# Tuning a helical minibinder against a HEPN domain-containing protein

The surface this binder covers on its target, a HEPN domain-containing protein, is mostly helical. It combines tyrosines and aliphatic side chains with polar residues and several lysines. The 70-residue minibinder lays its first two helices across it. All structures and binding outcomes here are computer predictions based on a modelled interface, not measurements.

Target sequence: MIMKIKPDYQKSKALIEMAKVTFERLNKTEIYKYPTNTLTDYYDILHKLMESLALVNGVKTKGEGAHQELIDYICKTYSFSESIRIFLQEMRDYRNRTSYEGFMVNQDYIKSNLNQIKSIIADLGKLLNVRIF

Starting binder: DDEADFVFKLALARLELVARRLRAAIEAGEPPSEHIAADFEFLAELSEHLTPEHRRRFRRRARRLARQLQ

This is the structural model for those sequences.
């Protein structure tokens, strides 16, 4: 459920800093050795940045499907392409399945998608006027 | 303070997005994007948090971007 709230700049800023910390840790790891953990960490970065943008727009998603609704909201609001929206929903789905079904990705998934993931992180950072990496 | 600087940076980032959307509409010969009204509403909300100095710098940036659209 998408909810209107008072813009929360403090929480948005805190989420950005948490995303930066996660990204810094990833840079000190072997990102291909544990690809499922790498997926989870990159999705968490993306999710925090998207939530940060929603918060500064005075929007929060809550309840069942909140992650799915957040992706759709951000992609509509900032005019991301349909292919990017589908990719983000795929990452969300995979991340959920790793948590509840023991789903695992292989390193080829990370290698094939790393540039797109980093590009989306950079785009979200630009919209927040921050440098993630 | 840190929050004031963050809000100012958000305003600048949205101003850049507005400029891109307006440029795209002009180049396509189309009316402004449906998002432009929401962009200006966002900026109006942020303006309540700008210091006088940030407001002056924001206006200077806005004039520069407007000139670049010509």
């Amino acid at each position: 459920m998408i909810m209107k709230i008072k813009p929360d700049y403090q929480k948005s800023k805190a989420l950005i800093e948490m995303a930066k910390v996660t990204f810094e840790r990833l840079n000190k790891t072997e990102i291909y050795k544990y690809p499922t953990n790498t997926l989870t960490d990159y999705y968490d970065i993306l999710h925090k940045l998207m939530e940060s943008l929603a918060l500064v727009n005075g929007v929060k998603t809550k309840g069942e499907g909140a992650h799915q609704e957040l992706i759709d909201y951000i992609c509509k609001t900032y005019s991301f392409s349909e292919s990017i929206r589908i990719f983000l929903q795929e990452m969300r789905d995979y991340r959920n399945r790793t948590s509840y079904e023991g789903f695992m990705v292989n390193q080829d998934y990370i290698k094939s998608n790393l540039n797109q993931i980093k590009s989306i992180i950079a785009d979200l950072g630009k919209l927040l006027n921050v440098r993630i990496f | 303070d840190d929050e004031a600087d963050f809000v100012f940076k958000l305003a600048l980032a949205r101003l850049e997005l507005v400029a891109r959307r307006l440029r795209a509409a002009i180049e396509a010969g189309e009316p402004p994007s449906e998002h432009i009204a929401a962009d200006f509403e966002f900026l109006a909300e942020l303006s309540e948090h700008l210091t006088p100095e940030h407001r002056r710098r924001f206006r200077r940036r806005a004039r520069r971007l407007a000139r670049q659209l010509q």

At the start, binder helix 1 sets F6 among target Y9, S12, K13, I16 and V56, while binder R14 hydrogen-bonds to target N57 and Y78. Helix 2 adds further contacts around target Y9 and V56.

Each step makes two replacements in the working design, meaning the best binder so far. Residues belong to the binder unless labelled as the target's.

## 1. H35→Y / H49→W

H35→Y / H49→W is predicted to weaken binding greatly, so the starting binder stays. Both sites are on helix 2, where H35 grazes target K76, T77 and S79 and H49 rests on target Y9. The larger rings may be hard to accommodate, but the variant cannot be placed reliably, so no contacts are available to check this.

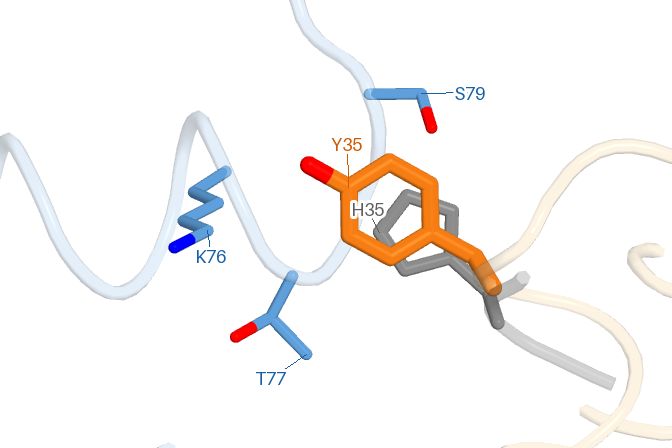
H35→Y near target K76, T77 and S79, with the old side chain gray, the new one orange and target residues blue. Throughout, dashed lines are the polar contacts of just the one model drawn; the discussion ignores those that don't recur across predictions.

## 2. D2→W / F42→S

The calculation strongly disfavors D2→W / F42→S, and the pair is dropped. Loop residue D2 only brushes target K13, whereas F42 on helix 2 covers target V56 and N57. No dependable binding arrangement emerges. Losing the phenyl ring could matter, as could exchanging an acid for a bulky indole.

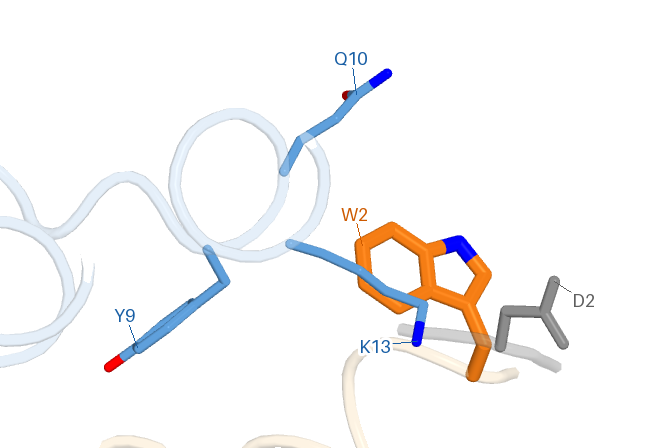
D2→W beside target Y9, Q10 and K13.

## 3. P31→G / S47→F

P31→G / S47→F comes out ahead in the prediction and becomes the working design. Neither loop position 31 nor helix 2 position 47 touches the target consistently, before or after, so contacts do not explain the gain. A more flexible loop or altered packing within the binder might contribute.

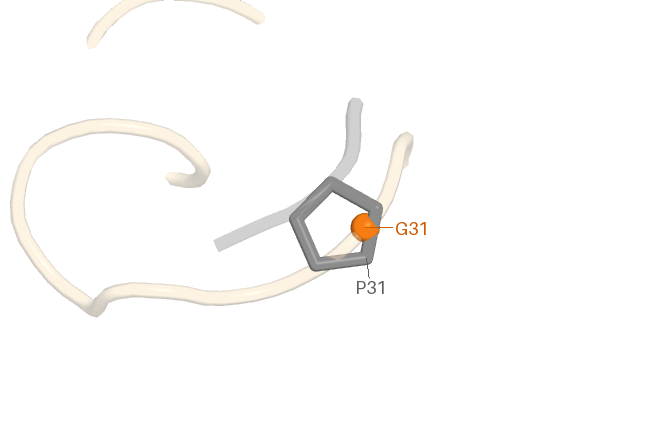
P31→G, with no target residue close enough to draw.

## 4. F42→S / H49→M

With F42→S / H49→M the modelled interface deteriorates, and neither is kept. M49 still lies against target Y9, but S42 gives up the contacts with target V56 and N57. On helix 1, E3 and V7 lose target Y9 and F6 loses target V56, although A13 gains target N129. Serine may be too small and polar to cover this patch.

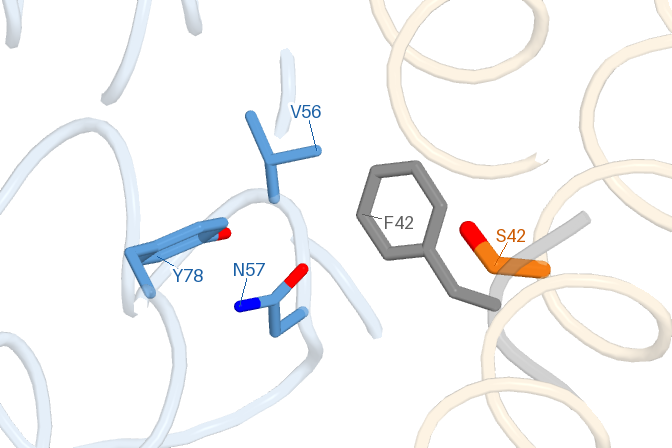
F42→S near target V56, N57 and Y78.

## 5. D2→Y / F6→Y

Predicted binding is sharply reduced by D2→Y / F6→Y, leaving the working design as it was. Y2 now leans on target K13. Y6 keeps target Y9, K13 and I16 and hydrogen-bonds to target S12, but no longer contacts target V56. Burying a hydroxyl or removing an acid near a lysine could be costly, though the contacts hardly explain so large a drop.

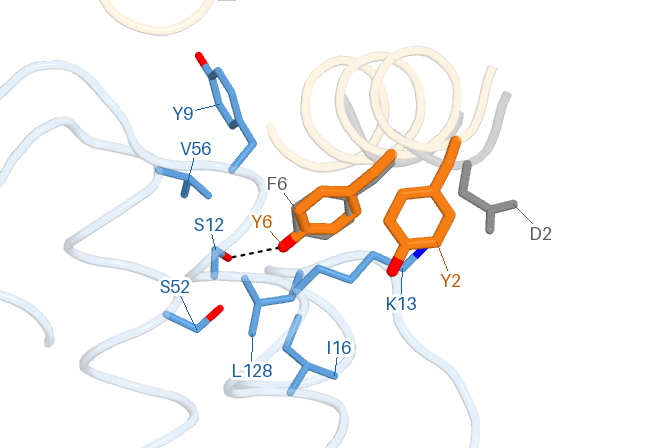
F6→Y and D2→Y with target Y9, S12, K13, I16, S52, V56 and L128.

## 6. E3→L / H35→L

E3→L / H35→L is predicted to strengthen binding, and both carry forward. On helix 1, E3 touches target Y9 and hydrogen-bonds to target Q10; L3 keeps only the tyrosine contact. L35 merely skims target K76, T77 and S79, where histidine sat against the lysine. Elsewhere, R14 gains packing against target Y78 and F6 loses target V56. Leucine may suit an aromatic neighbor better than glutamate does, but either replacement could be responsible.

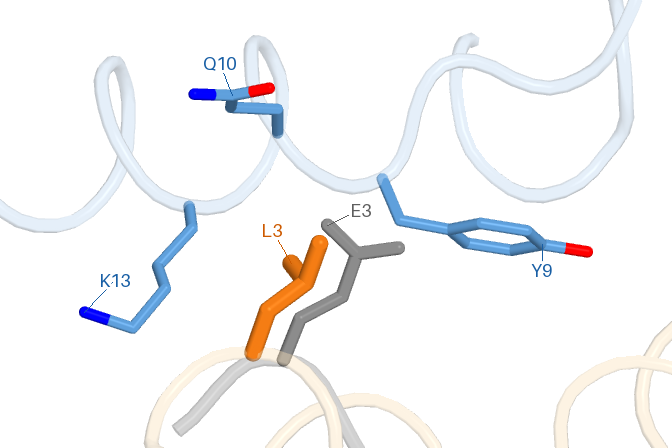
E3→L beside target Y9, Q10 and K13.

## 7. A13→Y / R21→K

A13→Y / R21→K falls far behind in the prediction and is discarded. On helix 1, Y13 settles against target L127, which alanine only grazes. K21 loses arginine's hydrogen bonds to the target T77 backbone and target S79, perhaps because lysine is shorter and has fewer donors. Packing also disappears between F6 and target S12, K9 and target N129, and R14 and target Y78, suggesting a wider disturbance.

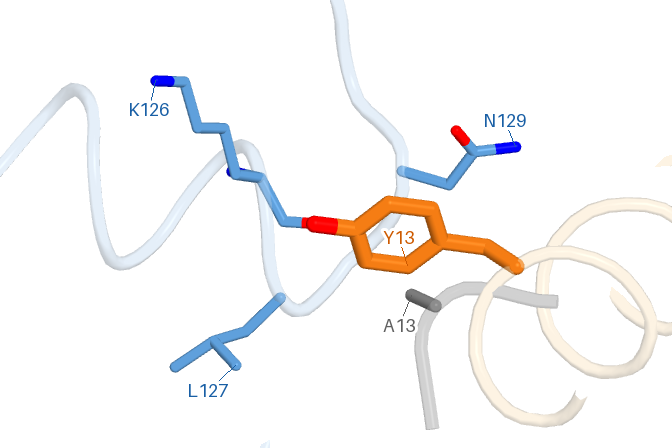
A13→Y near target K126, L127 and N129.

## 8. L10→V / T42 in place of F42

The modelled interface improves with L10→V / F42→T, which joins the working design. V10 on helix 1 retains target V56 and L128 but releases target Y9, while T42 retains target V56 and releases target N57.

Helix 2 gains contacts: L35 meets target T77, E41 forms a salt bridge with target K4, and the L46 backbone hydrogen-bonds to target Y9. Meanwhile R14 loses its packing on target Y78, and R21 its bond to target S79. The smaller side chains may together let helix 2 seat more closely, with threonine offering target V56 a methyl group that serine lacks.

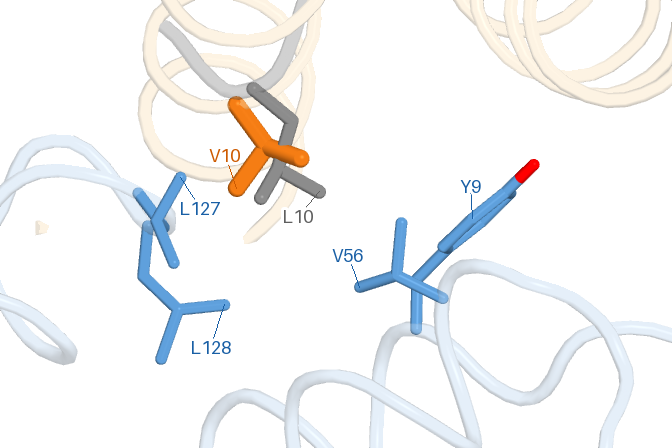
L10→V among target Y9, V56, L127 and L128.

## 9. K9→Y / L46→F

K9→Y / L46→F is disfavored by the calculation and left out. Binder Y9 still touches target N129 but lacks the backbone hydrogen bond. F46 contacts target V56, abandoning leucine's packing and backbone bond with target Y9. Despite gains near the binder's N-terminus, including a D2 salt bridge to target K13, the links from R14, L35 and E41 to target Y78, T77 and K4 respectively disappear. The added bulk may unseat the helices.

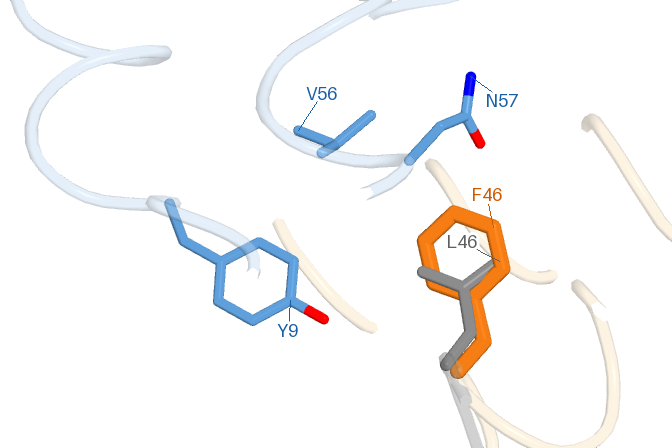
L46→F near target Y9, V56 and N57, with the old binder laid onto the new pose.

## 10. V10→W / R21→I

V10→W / R21→I greatly reduces predicted binding, so the working design stands. W10 touches target L53 and V56 in place of target V56 and L128, and isoleucine cannot supply arginine's hydrogen bond to the target T77 backbone. The binder shifts, losing K9 packing on target N129 and the R14 and L17 contacts with target Y78. The indole plausibly acts as a wedge.

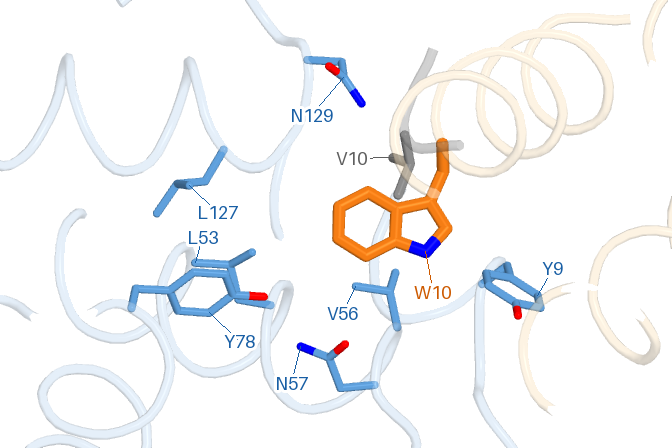
V10→W with target Y9, L53, V56, N57, Y78, L127 and N129.

## 11. V10→M / R21→H

The prediction puts V10→M / R21→H far behind, and it is set aside. Methionine preserves valine's contacts with target V56 and L128, and F6 gains target Y9. H21, however, scarcely reaches target T77 and loses the hydrogen bond. Every R21 replacement so far breaks that bond, which suggests it matters, although none is tested alone.

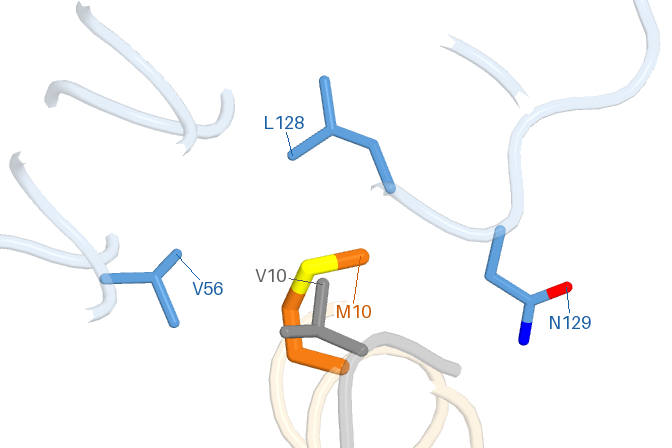
V10→M beside target V56, L128 and N129.

## 12. E45→F / L46→V

E45→F / L46→V is predicted to weaken binding and is not adopted. On helix 2, F45 keeps target P7 and adds target K6, while V46 preserves both packing and the backbone bond with target Y9. T42 loses target V56. That loss may contribute, as may valine's lower helix propensity or the removal of an acid near target lysines.

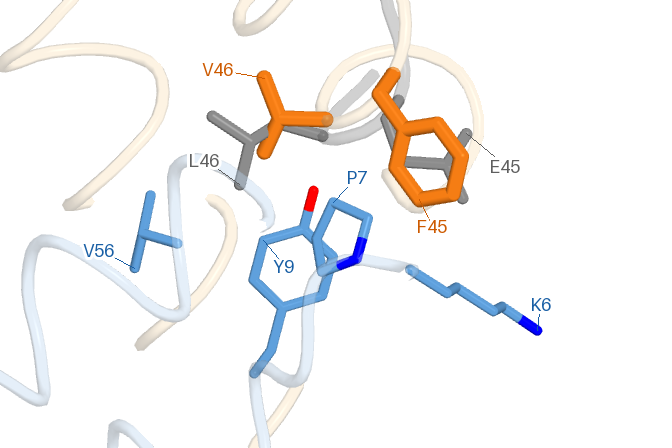
E45→F and L46→V with target K6, P7, Y9 and V56.

## 13. D2→L / F6→Y

Predicted binding is essentially unchanged by D2→L / F6→Y, so the working design is retained. L2, like aspartate, only brushes target K13. Y6 keeps the ring contacts with target S12, K13 and I16 and adds hydrogen bonds to target S12 and S52, which may just repay the cost of desolvating its hydroxyl. Tyrosine can therefore be tolerated here, and the drop in step 5 may reflect D2→Y or the different surrounding design.

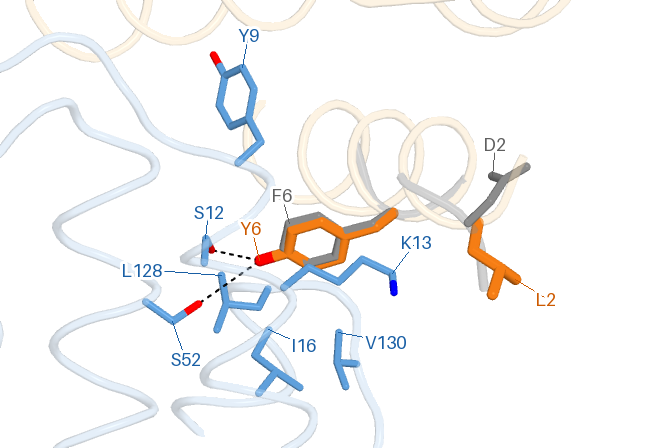
F6→Y and D2→L with target Y9, S12, K13, I16, S52, L128 and V130.

## 14. F6→A / K9→M

F6→A / K9→M is heavily disfavored by the calculation and goes no further. In the working design, F6 fills the space by target S12, K13 and I16, and K9 holds target N129 through packing and a backbone hydrogen bond. The variant's placement is too uncertain to read contacts from. Removing the ring is a likely cause, though methionine's share is unknown.

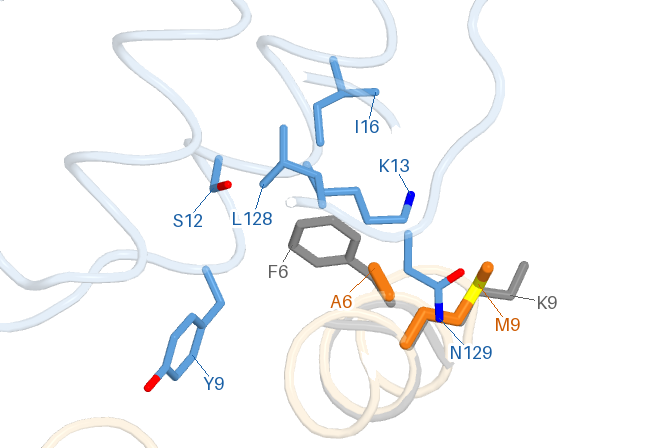
F6→A and K9→M laid onto the earlier design's pose, with target Y9, S12, K13, I16, L128 and N129.

## 15. R14→A / R55→Q

The modelled interface deteriorates badly with R14→A / R55→Q, so both arginines stay. A14 cannot make the hydrogen bonds to target N57 and Y78, and T42 also loses target V56. Position 55 on helix 3 has no lasting target contact in either form, making position 14 the likelier source of the loss.

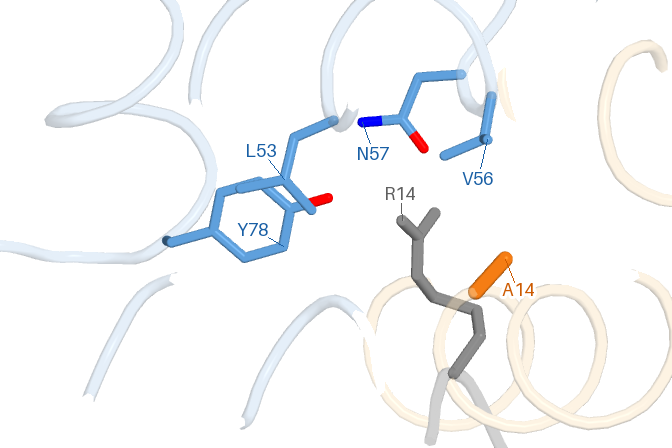
R14→A near target L53, V56, N57 and Y78.

## 16. F6→D / V7→L

F6→D / V7→L is predicted to weaken binding severely and is rejected. Before the change, F6 lies against target S12, K13 and I16, and its helix 1 neighbor V7 against target Y9. Afterwards no trustworthy complex is found. A short, charged aspartate is probably a poor substitute for the ring, even near a lysine, but leucine's effect cannot be separated out.

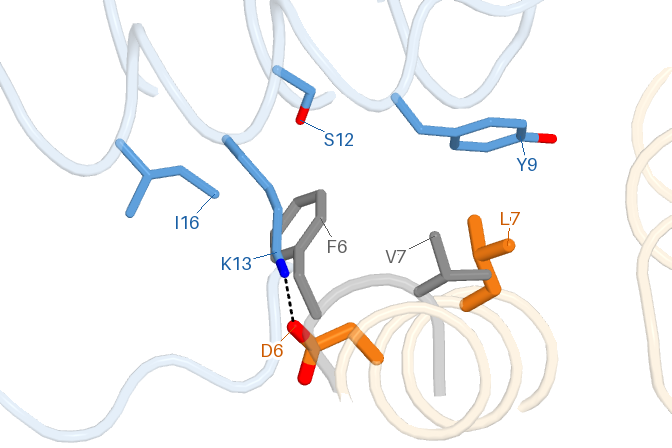
F6→D and V7→L with target Y9, S12, K13 and I16.

## 17. K9→V / L35→V

K9→V / L35→V comes out behind in the prediction, and neither carries forward. V9 preserves both the packing and the backbone bond with target N129, while the shorter V35 keeps only a glancing contact with target T77. Reduced reach could explain the result, as could placing two more β-branched residues in helices.

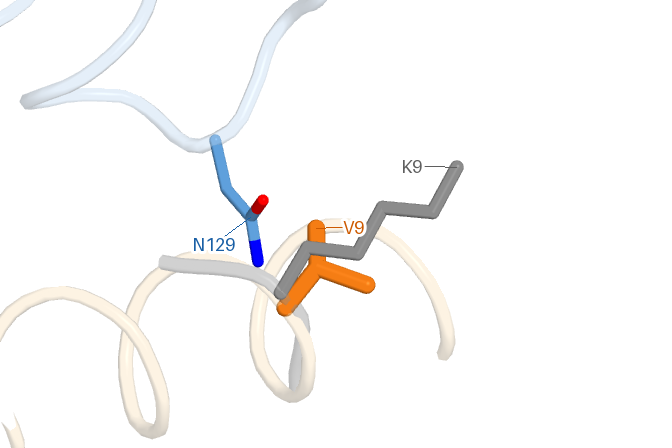
K9→V beside target N129.

## 18. L3→D / T42→F

Predicted binding is much reduced with L3→D / T42→F, and the working design holds. D3 trades packing on target Y9 for a salt bridge with target K13, and F42 again covers target V56 and N57. F6 and A13 gain contacts, but all three helix 2 interactions acquired in step 8 vanish. This supports the idea that a large residue at 42 props that helix away, though losing L3 may also count.

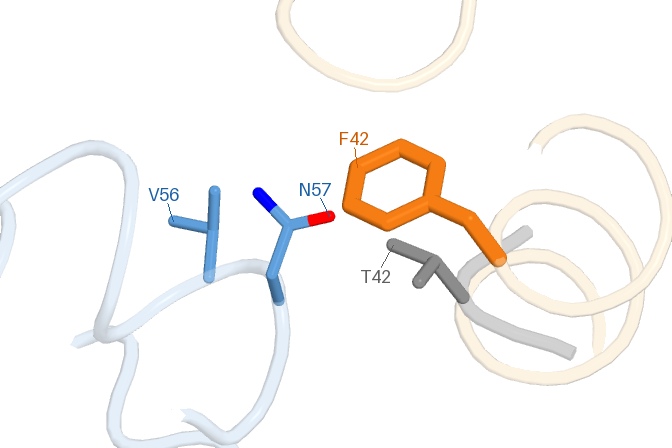
T42→F against target V56 and N57.

## 19. D1→H / R14→T

The calculation strongly disfavors D1→H / R14→T, so it is not kept. Neither residue at loop position 1 engages the target steadily. T14 loses the bonds to target N57 and Y78, presumably because it lacks the reach. T42 gains a hydrogen bond to target N57 but leaves target V56, and the E41 salt bridge to target K4 breaks.

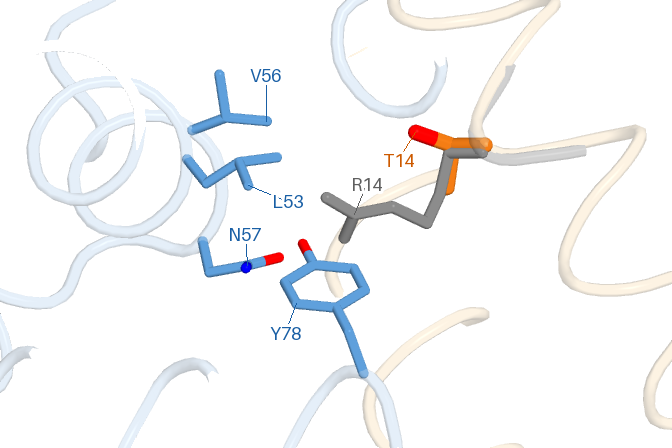
R14→T near target L53, V56, N57 and Y78.

## The resulting design

The best design overall is the one from step 8, carrying E3→L / L10→V / P31→G / H35→L / F42→T / S47→F. Its predicted binding is much stronger than the starting binder's, and its interface is modelled with confidence.

Final binder: DDLADFVFKVALARLELVARRLRAAIEAGEGPSELIAADFETLAELFEHLTPEHRRRFRRRARRLARQLQ

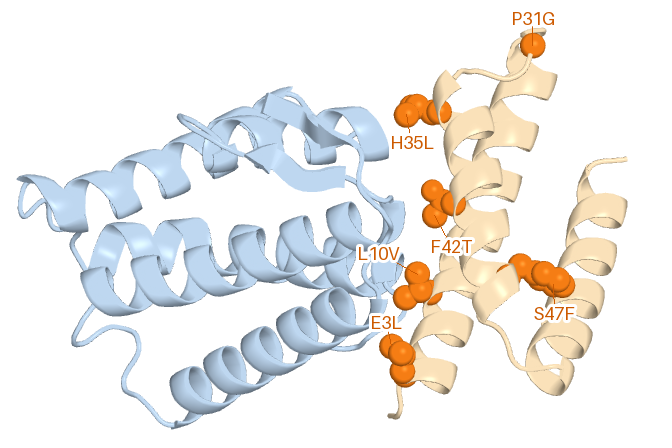
The final complex, with the target pale blue, the binder pale orange and side chains that differ from the start as orange spheres.

## What this target wants from a binder

Because replacements come in pairs, preferences at single positions are inferences. On helix 1, the predictions favor an aromatic ring at 6 against target S12, K13 and I16: phenylalanine, with tyrosine tolerated in one setting. They also favor long hydrogen-bond donors, namely arginine at 14 for target N57 and Y78 and arginine at 21 for the target T77 backbone.

Around target V56, they favor the compact pairing of V10 and T42. Target Y9 is covered by L3, V7, L46 and H49, and target Y78 by L17. K9 at target N129, L35 at target T77 and an acidic E41 opposite target K4 round out the favored interface.

The predictions argue against removing the ring at 6, shortening either interface arginine, adding bulk at 10, 13, 42 or 46, or trimming 42 to serine. A new local contact often accompanies a worse prediction, so check what each replacement costs along the rest of both helices.